Client: What surface of the target does this nanobody cover?

Consultant: A mostly helical patch of Antigen 2 from Metakinetoplastina, where the N-terminal region meets a later helix and hydrophobic side chains lie among charged ones. The structures and binding effects are all predictions, not measurements, and may be mistaken.

Client: Here is the target: MDAPEWTKDAQSIQGAKDYVRQASIVDFYEMICRNIFTHHPANLTEFCLRIVKDIMNGTEITSAADFQPKRIDDNKYMRDMAMCSFLDGWILELLRERPGTHLERMEFHKRYLEGLQSESDTGK

And the starting binder: EVQLVESGGGLVQPGRSLTLSCAASGFTISGYLMGWYRQAPGKQRELVAAIRGGKASYADSVKGRFTISRDNAKNSIYLQMNSLRPEDTALYYCAAIRLLIDLPVYWGQGTQVTVSS

Predicted structure:
């Protein structure tokens, strides 16, 4: 079955919801979205990978307070960049592995984004 | 308000067919994993069939007998159930799952399918 394994029954679905609704997960993706909307990067994969690498290296990154009020341009940006599909794929793979610690999660994010970047580099 | 409304359940003899329908309102189904689940007495809800991005998948127990389909214009999904067996007896639920950060999941009220000899 091609549907994600956690969709197999109601209990598994609830477990997936419980995992992604943890503050550490929500806070990370909210920070990612805030930075994307602040900068409107041309390449979501490269941009997010840089953020993850900066966090792992202890480097100061992007201001959390730069998020602008909602604009028509933000909605158009989301559609043009297929931002929802980008995040959906990332979250789907996160749910497959469900890393438990901060270090494990950062290592997961780095591997996932590097995987996407390698596909892009080969002309996909 | 988000709603999923199932219909088409009923009492049928083994070997017969039924088509279940699920109409969605308050959201557009094209961005969701849409699925049919069933719950037999004493068991948890289990996936029967799912459709995402035009690709359908099925539980082994129904493969070849059931077909899930999607009509984006009617904002609905369907489950064609052929060659029904007594073990298909269950309450059938429509579900919509969005792969977003908070993972919204919506369930319908269910429609009963009873297959009796």
């Amino acid at each position: 079955m091609d549907a994600p394994e956690w969709t197999k029954d109601a209990q598994s679905i609830q477990g997936a919801k419980d995992y992604v609704r943890q503050a550490s997960i929500v806070d990370f993706y909210e920070m990612i979205c805030r930075n994307i909307f602040t900068h409107h990067p041309a390449n979501l994969t490269e941009f997010c990978l840089r953020i993850v690498k900066d966090i792992m290296n202890g480097t100061e990154i992007t201001s959390a307070a730069d998020f602008q009020p909602k604009r028509i341009d933000d909605n158009k940006y989301m559609r043009d960049m297929a931002m929802c599909s980008f995040l959906d794929g990332w979250i789907l793979e996160l749910l497959r592995e469900r890393p438990g610690t901060h270090l494990e999660r950062m290592e997961f994010h780095k591997r996932y984004l590097e995987g996407l970047q390698s596909e892009s580099d080969t002309g996909k | 308000e988000v709603q999923l409304v199932e219909s088409g359940g009923g009492l049928v003899q083994p070997g017969r067919s039924l088509t279940l329908s699920c109409a969605a309102s308050g959201f557009t189904i094209s961005g969701y994993l849409m699925g049919w689940y069933r719950q037999a007495p004493g068991k948890q809800r289990e996936l029967v069939a799912a459709i995402r991005g035009g690709k359908a998948s099925y539980a082994d127990s129904v493969k070849g007998r059931f077909t899930i389909s999607r009509d984006n214009a009617k904002n609905s999904i369907y489950l064609q159930m052929n060659s029904l067996r007594p073990e298909d007896t269950a309450l059938y639920y429509c579900a919509a799952i969005r792969l977003l950060i908070d993972l919204p999941v919506y369930w319908g009220q269910g429609t009963q399918v009873t297959v009796s000899s």

The first round makes the binder replacements R98F, L99R and V105Y in CDR3. What happens?

Consultant: The start has no reliable placement, so its contacts are unknown. Predicted affinity decreases, and the start remains the baseline, the best design so far. The variant cannot be placed either, leaving the cause open.

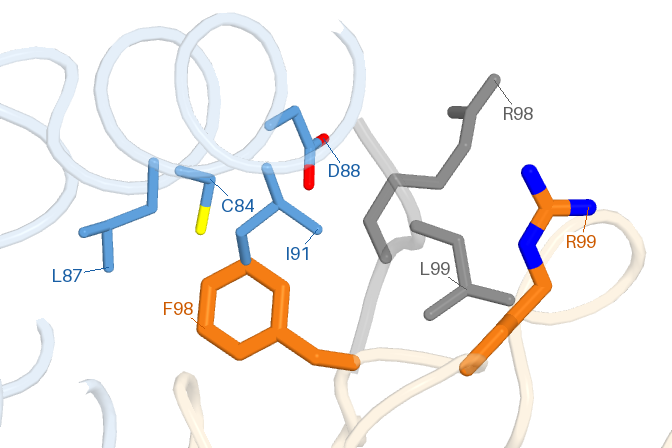
L99R and R98F near target C84, L87, D88 and I91, with the old binder overlaid on the new pose (old side chains gray, new orange, target blue). Only one of the repeated predictions is pictured each time, with dashes for its possible hydrogen bonds; the discussion ignores those that don't recur across predictions.

Client: What about A56I in CDR2?

Consultant: The alanine's contacts are likewise unknown. Predicted affinity increases, and A56I is kept. The binder now has a defined position, but I56 makes no consistent contact with the target, so contacts don't explain the gain.

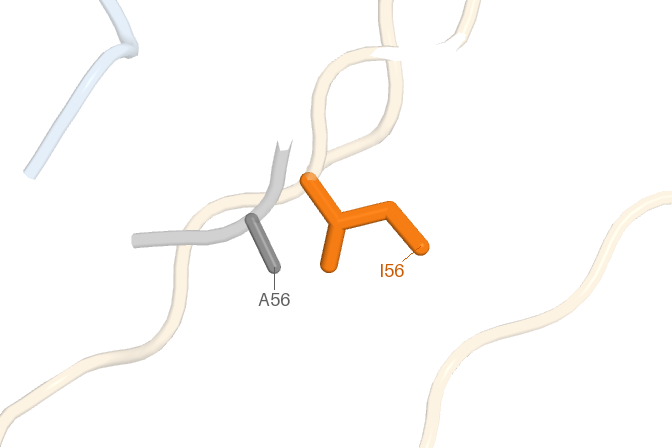
A56I, with no target residue close enough to draw.

Client: And L99N in CDR3?

Consultant: The leucine rests against target W6, D88 and L92. Predicted affinity decreases, so the baseline stands. The variant's placement is uncertain; a polar amide probably suits the tryptophan and leucine poorly.

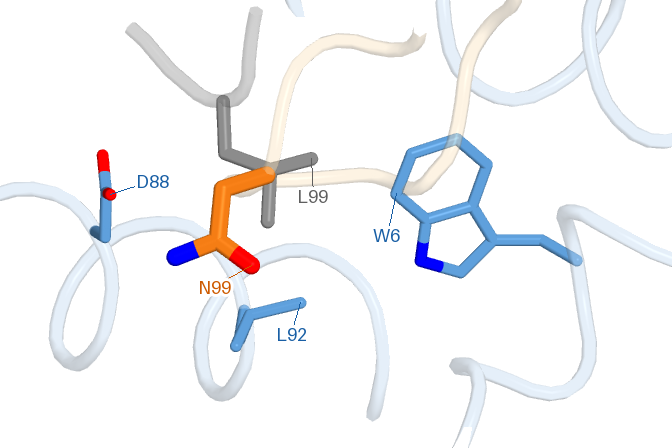
L99N overlaid on the earlier pose, near target W6, D88 and L92.

Client: How does L99I do?

Consultant: It replaces the same leucine, beside target W6, D88 and L92. Here predicted affinity increases, and I99 joins the baseline. It keeps those partners and adds target I91, while binder I101 loses target E30. Isoleucine's branching may fit this hydrophobic surface more closely.

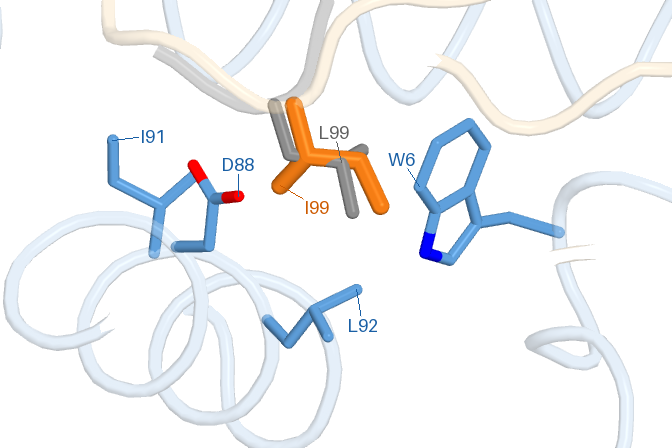
L99I with target W6, D88, I91 and L92.

Client: Next are R52I and K55W in CDR2, with I101E in CDR3.

Consultant: R52 grazes target L92, K55 has no regular partner, and I101 lies against target V26 and Y29. Predicted affinity decreases sharply, and none is kept. No dependable pose emerges. A charge beside V26 and Y29 could be costly, but the three effects cannot be separated.

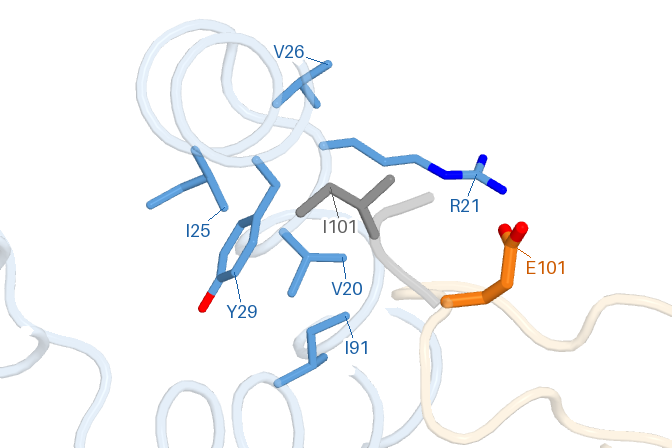
I101E overlaid on the earlier pose, near target V26 and Y29.

Client: What does V105D do in CDR3?

Consultant: The valine contacts target I13 and K17. There is a large decrease in predicted affinity, so valine stays. The variant has no clear placement. Aspartate could pair with lysine, but losing nonpolar contact probably matters more.

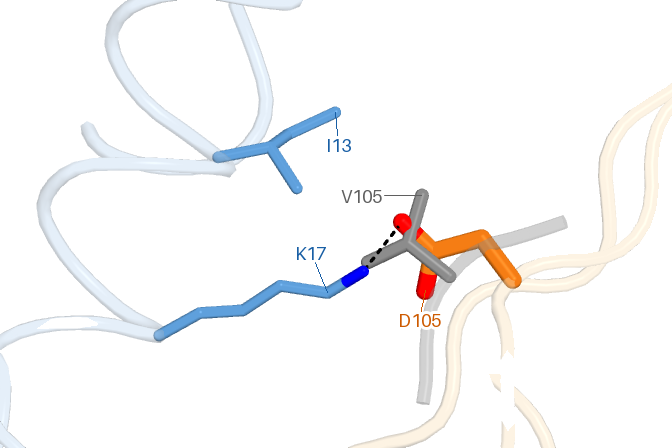
V105D with target I13 and K17.

Client: And the uncharged V105Q?

Consultant: Again the valine starts against target I13 and K17, and again predicted affinity decreases greatly, leaving the baseline unchanged. This pose is also unresolved. Charge alone therefore seems not to be the problem: the site appears to prefer a compact hydrophobic group.

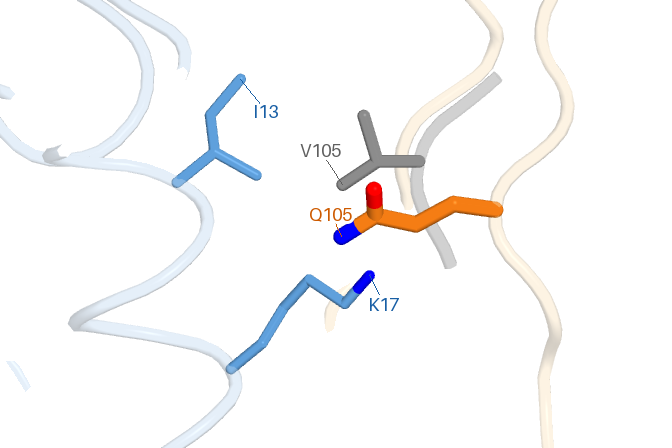
V105Q with target I13 and K17.

Client: What about L103D, also in CDR3?

Consultant: L103 nestles among target W6, A16, K17, V20 and L95. Predicted affinity decreases steeply, and leucine is retained. The variant cannot be placed with confidence. Aspartate would probably have to shed water to enter this largely nonpolar pocket, with little in return.

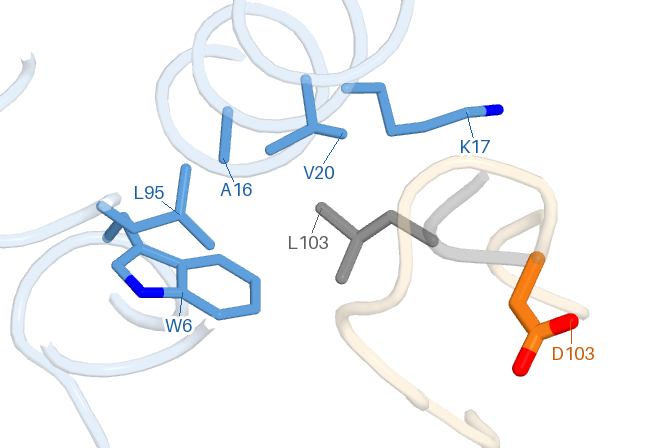
L103D overlaid on the earlier pose, among target W6, A16, K17, V20 and L95.

Client: Suppose CDR3 takes I97V, L100D and I101F together.

Consultant: I97 meets target W6 and I13, L100 brushes target D88 and I91, and I101 sits on target V26 and Y29. The set brings a large decrease in predicted affinity and is dropped. With no trustworthy pose, reduced packing at 97, repulsion from target D88 and crowding at 101 are all only possibilities.

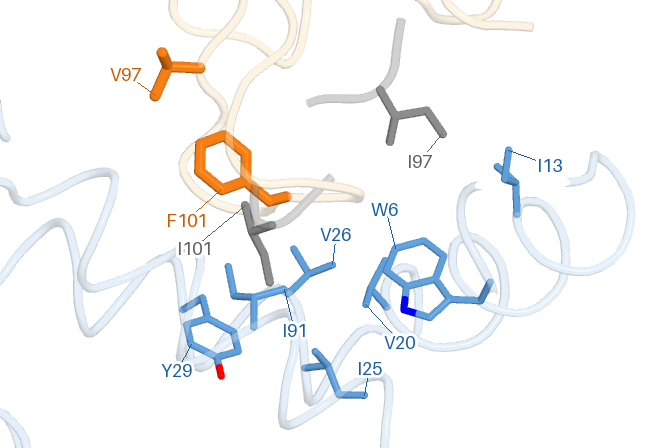
I101F and I97V with target W6, I13, V26 and Y29.

Client: How about R52V alone?

Consultant: The arginine only just reaches target L92. Predicted affinity decreases, so the baseline holds. Valine makes marginal contact with target A3 instead. Reaching toward L92 may help, though such faint contacts are thin evidence.

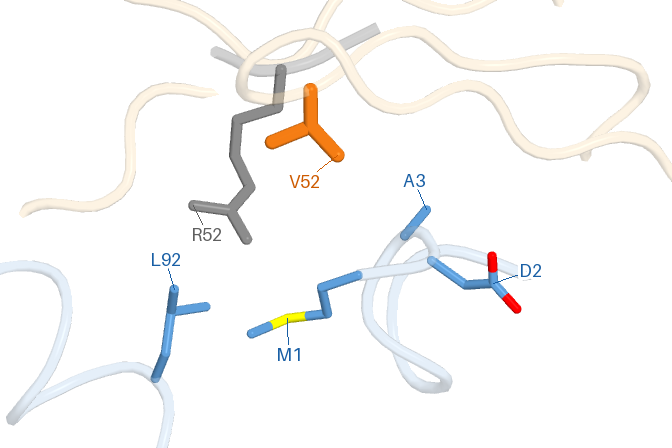
R52V with target M1, D2, A3 and L92.

Client: And R52Y, K55R and L100F?

Consultant: Beforehand, R52 skims target L92, K55 holds nothing consistently, and L100 lightly meets target D88 and I91. Predicted affinity increases, and all three carry forward. Y52 hydrogen-bonds to target D88 and leans on L92, R55 contacts target D2, and F100 grazes target L87 and I91. Tyrosine plausibly suits this mixed surface, offering a hydroxyl to the acid and a ring to the leucine, but its share is not isolated.

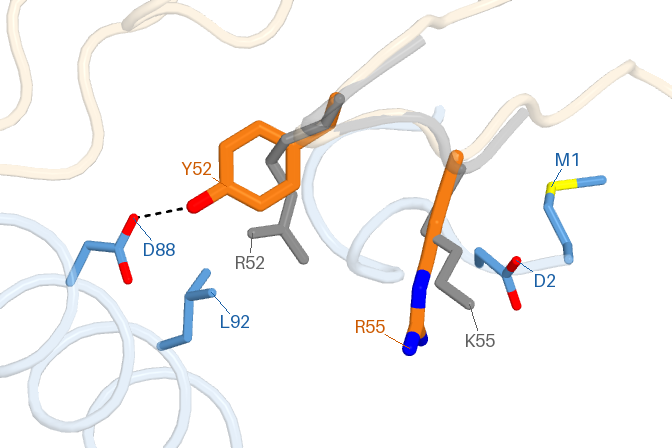
R52Y and K55R with target M1, D2, D88 and L92.

Client: What follows from Y52R, I99L and I101P?

Consultant: Y52 engages target D88 and L92; I99 touches both, plus W6 and I91; I101 covers target V26 and Y29. Predicted affinity decreases markedly, and the set is discarded. R52 lacks the hydrogen bond, L99 misses I91, and P101 scarcely reaches V26. Binder F100 gains packing against target Y29 and L87, but binder Q44 loses target D9 and Q11. Undoing the earlier gain at 99 probably contributes; proline's own effect is unknown.

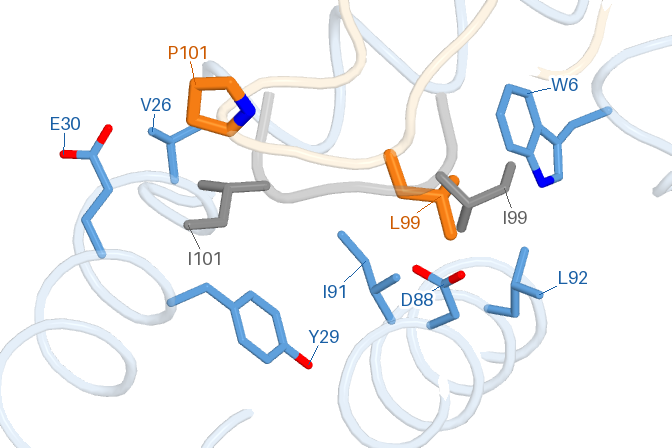
I99L and I101P with target W6, V26, Y29, D88, I91 and L92.

Client: What of P104L in CDR3?

Consultant: The proline has glancing contact with target R21. An increase in predicted affinity makes this the baseline. Leucine's contact with R21 is just as light, but binder F100 now settles against target Y29, C33 and L87. Meanwhile binder I97 and V105 lose target I13, and I99 loses target W6. Removing proline's backbone constraint may let the loop rearrange.

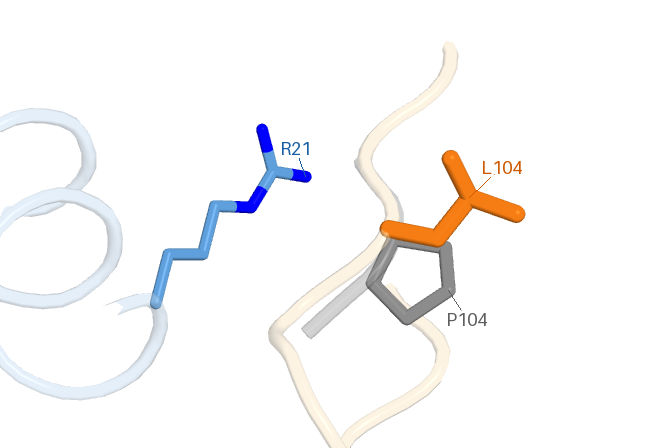
P104L with target R21.

Client: Then G54V in CDR2, with L104E and V105D?

Consultant: G54 has no stable partner, L104 brushes target R21, and V105 lies along target K17. Predicted affinity decreases substantially, so none is adopted. E104 and D105 do form salt bridges with R21 and K17, and binder I97 regains target I13. However, framework Q44 and R45 lose hydrogen bonds to the target backbone, and F100 loses target Y29. V105D, already harmful alone, is a likely contributor; salt bridges need not repay the cost of stripping water from charges.

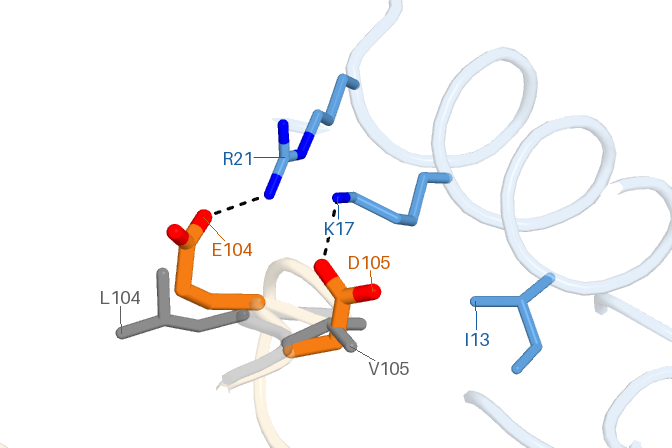
V105D and L104E with target I13, K17 and R21.

Client: How about G31T in CDR1, with I101P and L104E?

Consultant: G31 makes no lasting contact, I101 now rests on target V26, Y29 and E30, and L104 skims target R21. Predicted affinity increases, and the baseline takes all three. Their contacts are light: T31 with target D88, P101 with target V20 and I91, and E104 with R21. Binder D102 gains a salt bridge to R21, while binder Q44 loses a hydrogen bond to target Q11, I99 loses target I91, and L103 loses target V20. A reshaped loop may be responsible. Both I101P and L104E appeared in losing sets, so their company seems to matter.

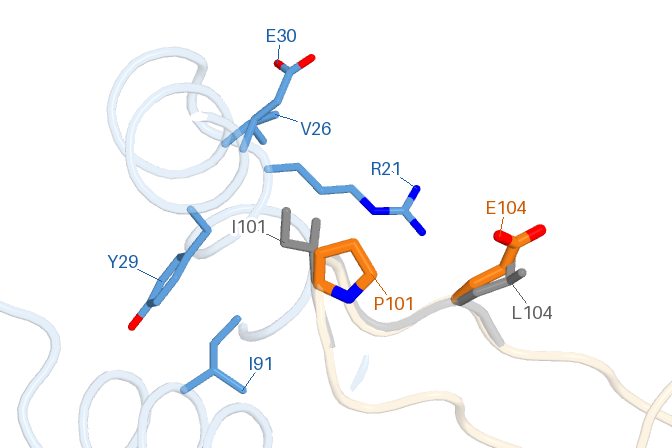
I101P and L104E with target R21, V26, Y29, E30 and I91.

Client: And Y52W, F100N and L103D?

Consultant: Y52 hydrogen-bonds to target D88 and touches L92. F100 spans target Y29, C33, L87, D88 and I91, and L103 sits among target W6, A16, K17 and L95. Predicted affinity decreases heavily, and the baseline is unchanged. W52 moves to target D2, A3 and P4, N100 and D103 make backbone hydrogen bonds to target K17, and D103 makes another to R21. Binder I99 also loses D88 and L92. Removing two hydrophobic anchors probably shifts the binder, although only L103D has been tested alone.

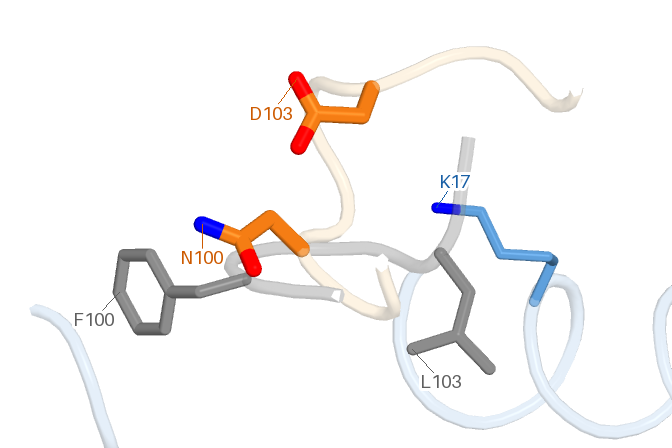
L103D and F100N near target K17, with the old binder overlaid on the new pose.

Client: Which design is best overall?

Consultant: The one carrying G31T, R52Y, K55R, A56I, L99I, L100F, I101P and P104E. Its predicted affinity is far above the start's, and its interface is modelled with confidence.

Its sequence is: EVQLVESGGGLVQPGRSLTLSCAASGFTISTYLMGWYRQAPGKQRELVAAIYGGRISYADSVKGRFTISRDNAKNSIYLQMNSLRPEDTALYYCAAIRIFPDLEVYWGQGTQVTVSS

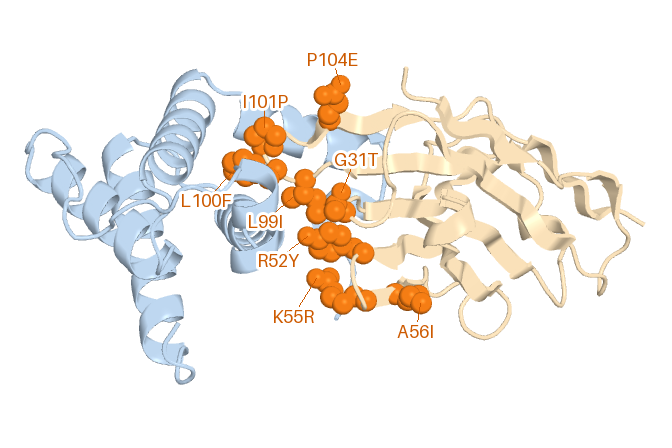
The final complex, with the target pale blue, the binder pale orange and side chains that differ from the start as orange spheres.

Client: So what does this target want from a binder?

Consultant: The predictions favor a hydrophobic CDR3: I97 on target W6, I99 against target D88 and L92, F100 across target Y29, C33, L87 and I91, and L103 between target W6, A16, K17 and L95. Valine is preferred at binder position 105.

Polar contacts surround that core. Binder Y52 hydrogen-bonds to target D88, binder D102 pairs with target R21, and binder Y37, Q44, R45, L47 and S57 hydrogen-bond to the target's N-terminal backbone. I56 is favored without an evident contact, while T31, P101 and E104 are supported only as a group.

The predictions argue against asparagine at 99, aspartate at 103, aspartate or glutamine at 105, and valine at 52, and more broadly against trading hydrophobic contact for a possible salt bridge.